# Mutations in a minibinder directed at a Clp ATPase C-terminal domain-containing protein

A lone tryptophan marks the site considered here on the target, a bacterial Clp ATPase C-terminal domain-containing protein. It belongs to a largely helical surface that mixes hydrophobic and acidic side chains, and the binder is a helical miniprotein of 94 residues. Every structure and binding outcome below is computed rather than measured.

Target sequence: MPIRVELDALTAVDFVRILTEPDASLAEQYSALMATEGVTLDFRADGVARVAEVAWQVNESTENIGARRLHTVMERLLETISFDAADRSGVTIAVDGEYVEKHLIDLVGDEDLTRYIL

Starting binder sequence: SKAEIERNAQRIANILMIVYLPLYRIARRRVRRRIKREAKAAGKSAKKALAAGEAAVLKIMIDGLNRLVKNLPDKKKEPAKIAVDIVIEEIKNQ

In silico complex, binder last:
Amino acid sequence: MPIRVELDALTAVDFVRILTEPDASLAEQYSALMATEGVTLDFRADGVARVAEVAWQVNESTENIGARRLHTVMERLLETISFDAADRSGVTIAVDGEYVEKHLIDLVGDEDLTRYIL
Amino acid sequence: SKAEIERNAQRIANILMIVYLPLYRIARRRVRRRIKREAKAAGKSAKKALAAGEAAVLKIMIDGLNRLVKNLPDKKKEPAKIAVDIVIEEIKNQ
């Protein structure tokens, strides 16, 4: 009797879970990379989830402009985190959902991207 | 279908790149700035240290991306691996 292995498509829930699962999470990757520079980063699960949700929503749009602007906003967010930690090692920067929302709003000047973030 | 799975994997890769390319670029930029500053202070060439630092950033990125696949159900691992491999190749081409 033949055995079929069926493959399942990845969903938005899978995407968020991938990025927030312990040991493999986006937070752990950010922390590992920032630690090489003496930065202690506490990228909390709700912060990661918020970034993942926004990235998913922007990609579902047919507007390629949204994705390019989100790339830029993500780079500026990371530079802001890096600058805040530039003083002394030993300061923990907590990045939660509120932090992500605040900084994405502050960095966004385009109404189209704002509707995906807010 | 197999074609549908591959289209899904490409879509997931595009979304992953929205997050992972900026992370890679910023991490690489910061490591390069530090290494150049240290080499200048020591009066030494930065060339070997830059190569080693960039390789370390890349290794952390690749290892982290590959770990994303391990925790998924078996039937989702192949689409996820396809997506992760697309992202890894794009990072290597940066």

Each design introduces one mutation into the template, meaning the best binder so far, and is compared with it. Only mutations predicted to improve binding are carried forward.

## p.Leu68Lys

Relative to the template, p.Leu68Lys makes the design a poorer predicted binder. Leu68, in the binder's second helix, rests against target Ile18 and Ala24, whereas the lysine variant cannot be placed reliably on the target. A charge is probably unwelcome beside these nonpolar side chains.

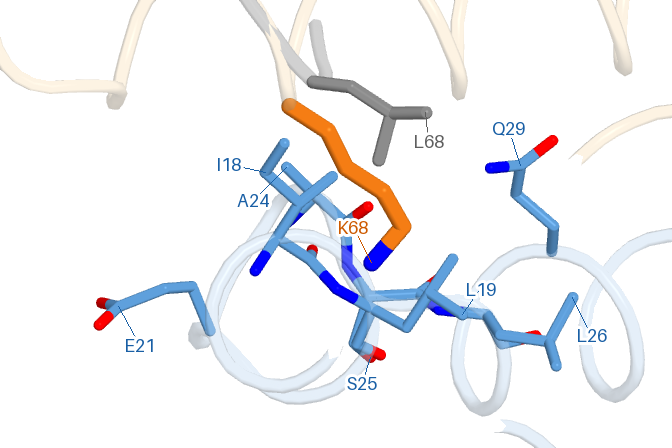
The p.Leu68Lys variant laid onto the template's pose, with the old side chain gray, the new one orange and target residues, including Ile18 and Ala24, blue. Each close-up shows one of several predicted models, with close polar atoms joined by dashes; only those that persist from model to model count as bonds in the text.

## p.Leu65Pro

In the model, p.Leu65Pro appears to have no effect on binding. Leucine and proline alike only graze target Gln29 from the second helix. Proline usually strains a helix, but no net penalty emerges at this marginal position.

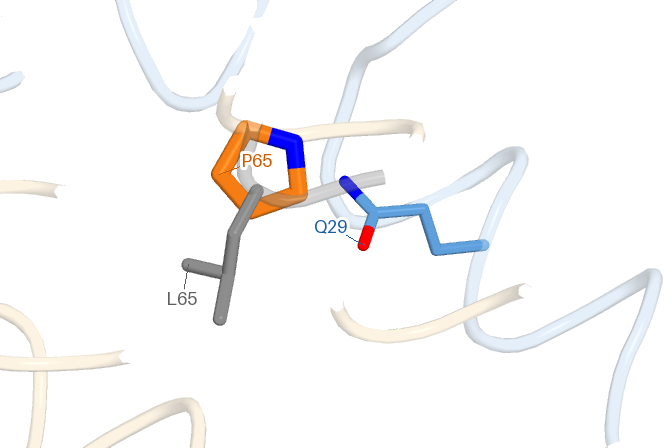
Binder p.Leu65Pro beside target Gln29.

## p.Arg30His

The computed verdict on p.Arg30His is that it is inconsequential. Arg30, in the binder's first helix, lies against target Glu37 and Ser82 and hydrogen-bonds to the serine. Histidine loses that bond but keeps both neighbours and adds target Met34, which may make for an even exchange.

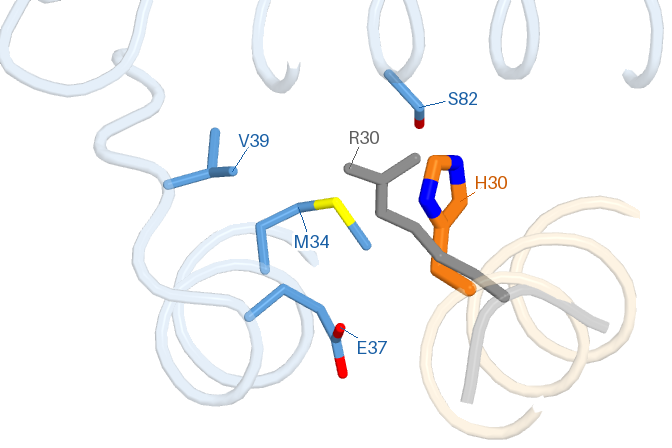
Binder p.Arg30His with target Met34, Glu37 and Ser82.

## p.Arg34Met

Compared with the template, p.Arg34Met yields a weaker predicted binder. Arg34, further along the binder's first helix, forms a salt bridge with target Glu37. Methionine is long but uncharged, and the variant finds no dependable binding arrangement, suggesting that the ion pair helps to anchor the helix.

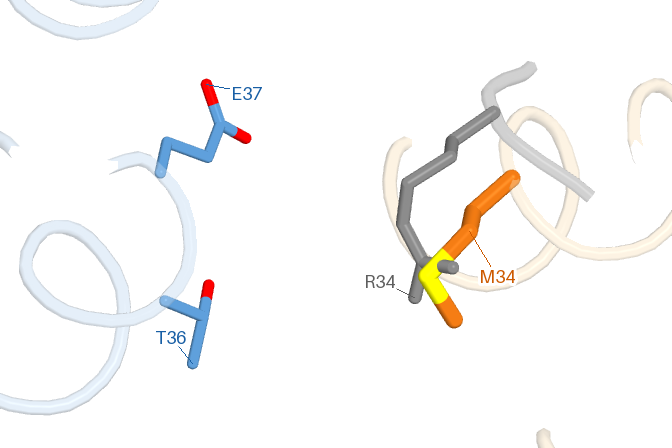
Binder p.Arg34Met near target Thr36 and Glu37.

## p.Lys76Leu

The mutation p.Lys76Leu appears to improve predicted binding and enters the template. In the binder's third helix, Lys76 touches target Asp8 and Leu10 and forms a salt bridge with target Asp14; leucine keeps only a packing contact with Asp14.

Elsewhere, binder Ile18 gains target Val58 and Asn59, binder Glu4 replaces Ile5 against target Leu7, and binder Asn8 loses its hydrogen bond to the target backbone. The local losses do not explain the benefit, which may come from this resettling of the first helix.

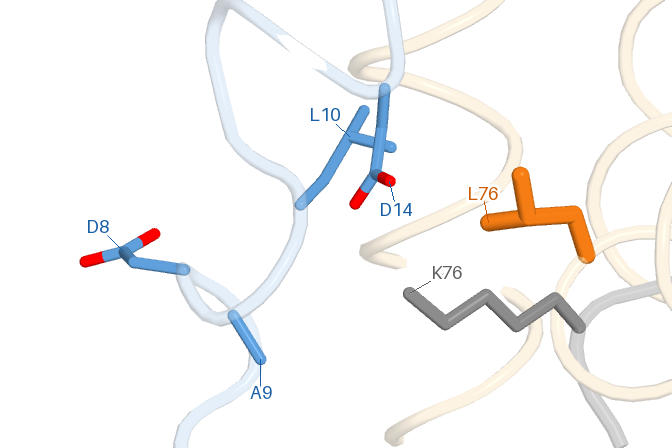
Binder p.Lys76Leu with target Asp8, Leu10 and Asp14.

## p.Glu4Arg

For p.Glu4Arg, the predicted effect is negligible. Glu4, near the start of the binder, leans on target Leu7, while arginine instead pairs with target Glu6 and Asp8. These salt bridges probably lie exposed to water, where such pairs often contribute little.

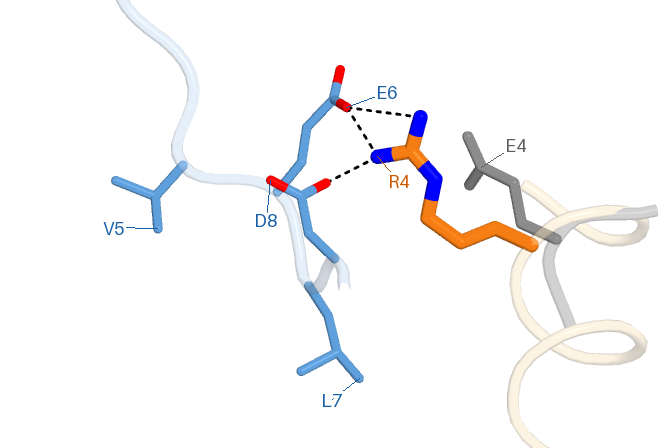
Binder p.Glu4Arg with target Glu6, Leu7 and Asp8.

## p.Leu16Trp

Against the template, p.Leu16Trp gives a poorer binder in the prediction. Leu16, in the binder's first helix, merely brushes target Ile18 and Leu19. Tryptophan presses against that isoleucine and hydrogen-bonds to its backbone. The added contacts do not account for the decline, although accommodating the large ring may carry a cost.

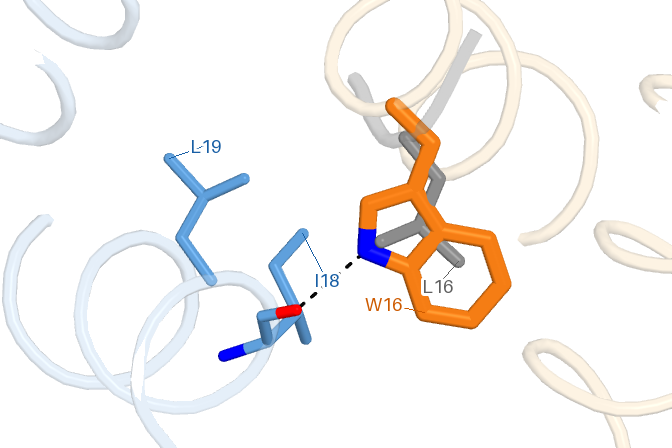
Binder p.Leu16Trp beside target Ile18 and Leu19.

## p.Ile26Val

Modelled binding appears unchanged by p.Ile26Val. Ile26, in the binder's first helix, meets target Leu78 and Glu79; valine retains both and also touches target Glu75. Both side chains are branched and hydrophobic, so the shorter one plausibly does the same job.

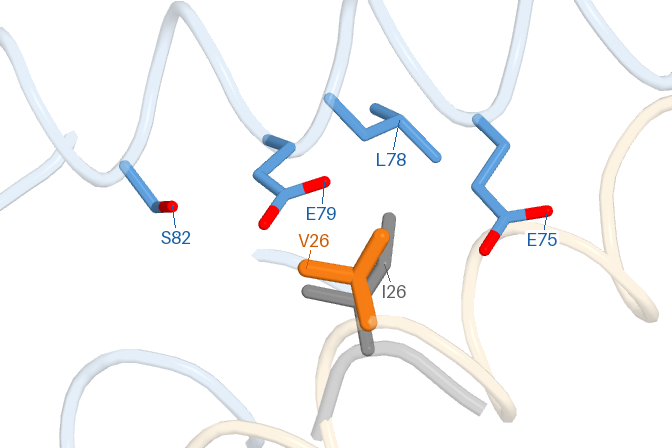
Binder p.Ile26Val with target Glu75, Leu78 and Glu79.

## p.Met61Asp

The p.Met61Asp variant is judged detrimental to predicted binding. Met61, in the binder's second helix, covers target Leu33 and makes a backbone hydrogen bond to target Gln29. Aspartate scarcely reaches either, and binder Ile15 also loses the target's tryptophan, Trp56. A short, charged side chain seems a poor partner for the leucine.

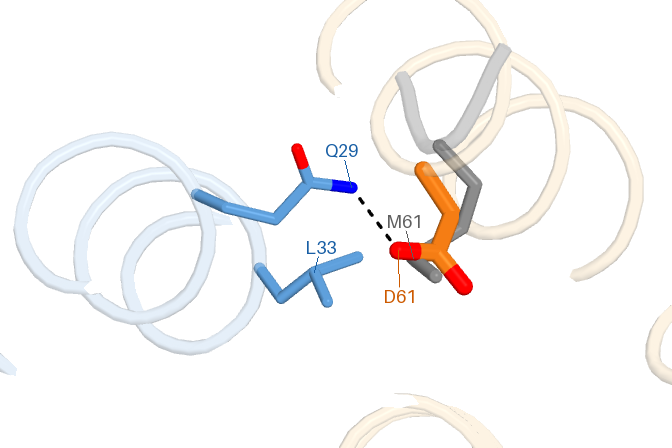
Binder p.Met61Asp near target Gln29 and Leu33.

## p.Arg34Gln

Relative to the template, p.Arg34Gln is expected to make a poorer binder. Glutamine can donate hydrogen bonds but cannot reproduce the arginine's salt bridge to target Glu37, and the variant's placement is uncertain. Together with the methionine result, this points to a need for positive charge at binder position 34.

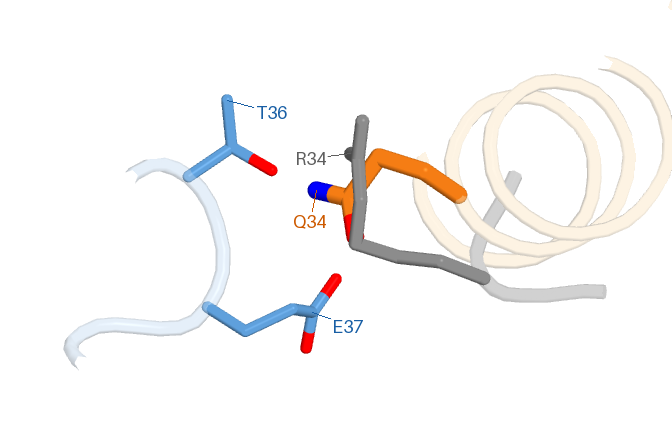
Binder p.Arg34Gln near target Thr36 and Glu37.

## p.Ile60Ala

The mutation p.Ile60Ala appears to impair computed binding. Ile60, in the binder's second helix, sits against target Leu33 while its backbone hydrogen-bonds to target Gln29. Alanine loses the bond and most of the packing, and binder Met61 lets go of the same two residues. The isoleucine's bulk may therefore seat this whole turn of helix.

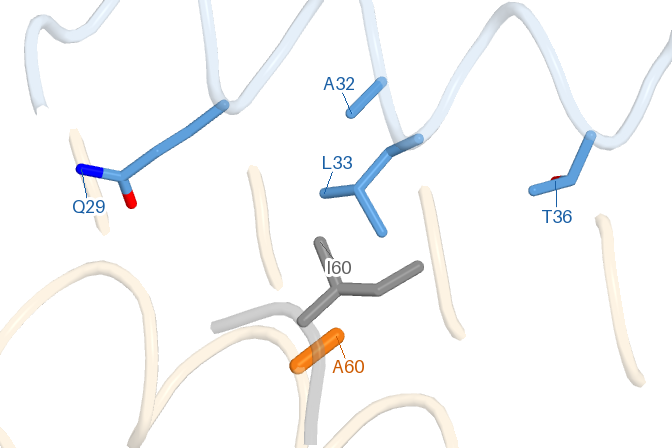
Binder p.Ile60Ala with target Gln29, Ala32 and Leu33.

## p.Leu23Met

The computed verdict on p.Leu23Met is favorable, and it joins p.Lys76Leu in the template. Leu23, in the binder's first helix, contacts target Tyr30 and Leu33. Methionine keeps these and extends to target Leu26 and Gln29. Its flexible, unbranched chain probably follows this mostly nonpolar surface more closely.

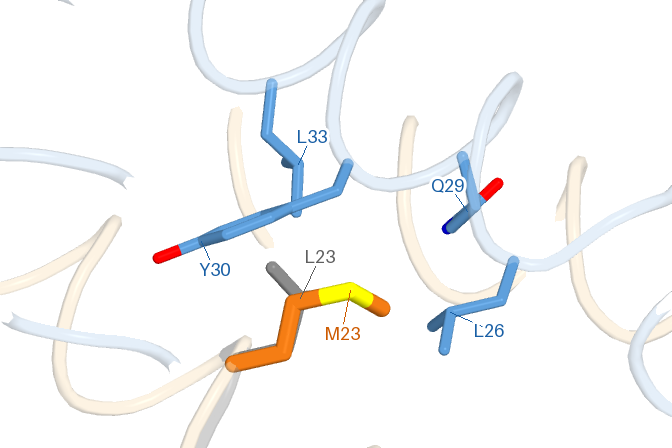
Binder p.Leu23Met among target Leu26, Gln29, Tyr30 and Leu33.

## p.Met23Trp

Compared with the updated template, p.Met23Trp makes a far poorer predicted binder. Where methionine fits among target Leu26, Gln29, Tyr30 and Leu33, tryptophan leaves no trustworthy model of the complex. The space seems to accept aliphatic side chains but not a broad, rigid ring.

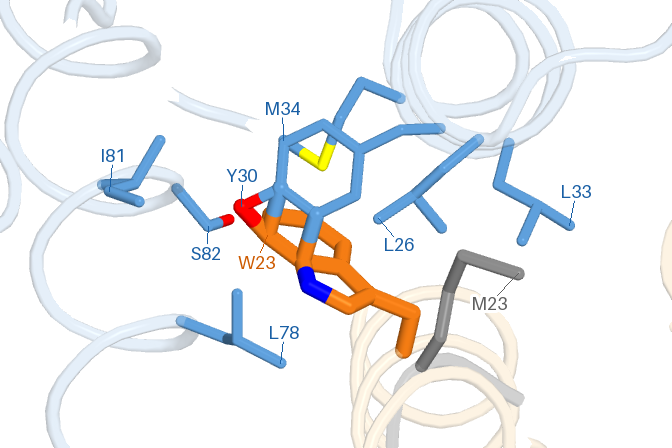
Binder p.Met23Trp with target Leu26, Tyr30, Leu33 and Leu78.

## p.Leu68Arg

In the model, p.Leu68Arg appears to impair binding severely. Binder Leu68 rests on target Ile18 in the template, but with arginine no convincing complex emerges. As with lysine, the likely cause is a long, charged side chain at a hydrophobic contact.

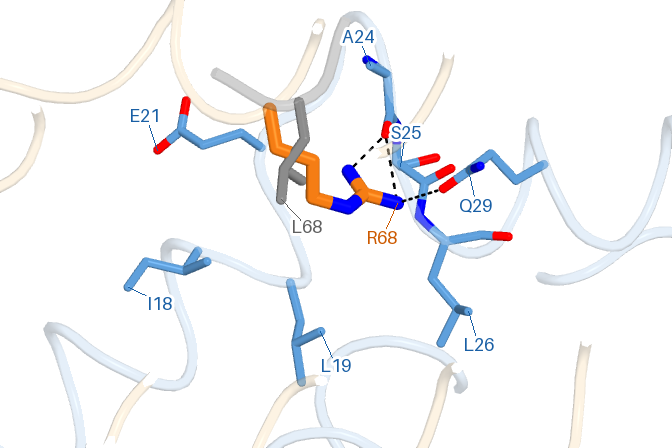
Binder p.Leu68Arg with target Ile18, Glu21 and Ala24.

## p.Val19Gly

For p.Val19Gly, the predicted effect is strongly detrimental. Val19, in the binder's first helix, nestles against target Leu26 and Met74, whereas glycine only skims target Leu26 and Leu78. Binder Ile18 also loses target Val58 and Asn59, and new hydrogen bonds elsewhere do not compensate. Glycine probably leaves a cavity and loosens the helix.

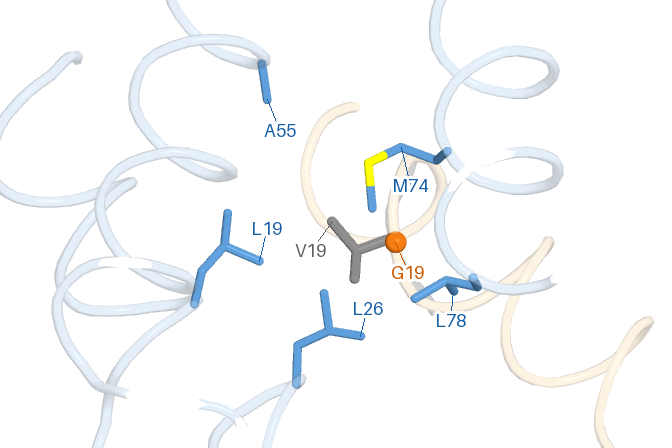
Binder p.Val19Gly with target Leu26, Met74 and Leu78.

## p.Ala56Lys

Relative to the template, p.Ala56Lys makes a better predicted binder and is retained. Ala56, in the binder's second helix, has no consistent target contact, and lysine only just reaches target Thr36. Binder Ile60 gains target Ala32, binder Ile26 gains target Glu75, and binder Val19 shifts from target Leu26 to Leu19, while other first-helix contacts lapse. The lysine's own contact explains little, so the benefit may be indirect.

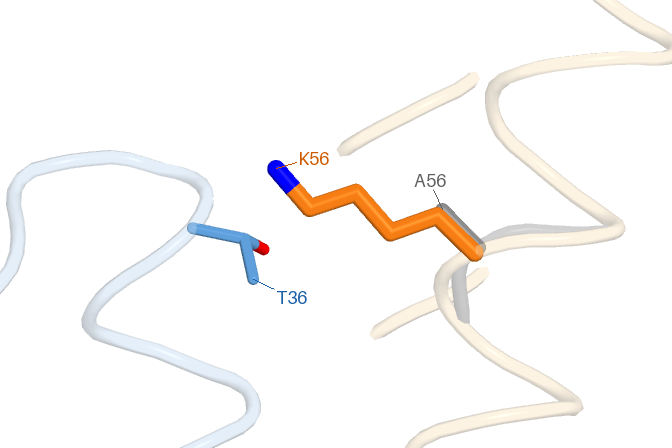
Binder p.Ala56Lys beside target Thr36.

## p.Leu23Met+p.Ala56Lys+p.Lys76Leu

The best design overall carries p.Leu23Met+p.Ala56Lys+p.Lys76Leu. It is predicted to bind far better than the starting binder, and its interface is modelled with confidence.

Final binder sequence: SKAEIERNAQRIANILMIVYLPMYRIARRRVRRRIKREAKAAGKSAKKALAAGEAKVLKIMIDGLNRLVKNLPDKLKEPAKIAVDIVIEEIKNQ

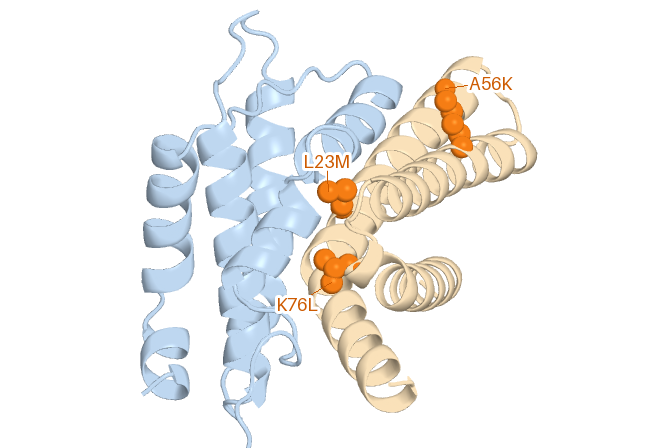
The whole final complex, with the target pale blue, the binder pale orange and the side chains that differ from the start as orange spheres.

The predictions favor a binder whose first helix lays a hydrophobic face along the target, with Ile15 against target Trp56, valine at position 19 and flexible methionine at 23. On the second helix, they favor substantial nonpolar side chains at 60 and 61 around target Leu33, and leucine at 68 against target Ile18. The best-supported charge pair is binder Arg34 with target Glu37. Leucine at binder position 76 and lysine at 56 are also preferred, perhaps indirectly, while positions 4, 26, 30 and 65 tolerate the substitutions tried.

The changes to avoid in the binder, by the same predictions, are positive charge at 68, aspartate at 61, a neutral residue at 34, truncation at 19 or 60, and tryptophan at 16 or 23. Close fit of moderately sized hydrophobic side chains appears to count for more than added bulk or extra peripheral salt bridges.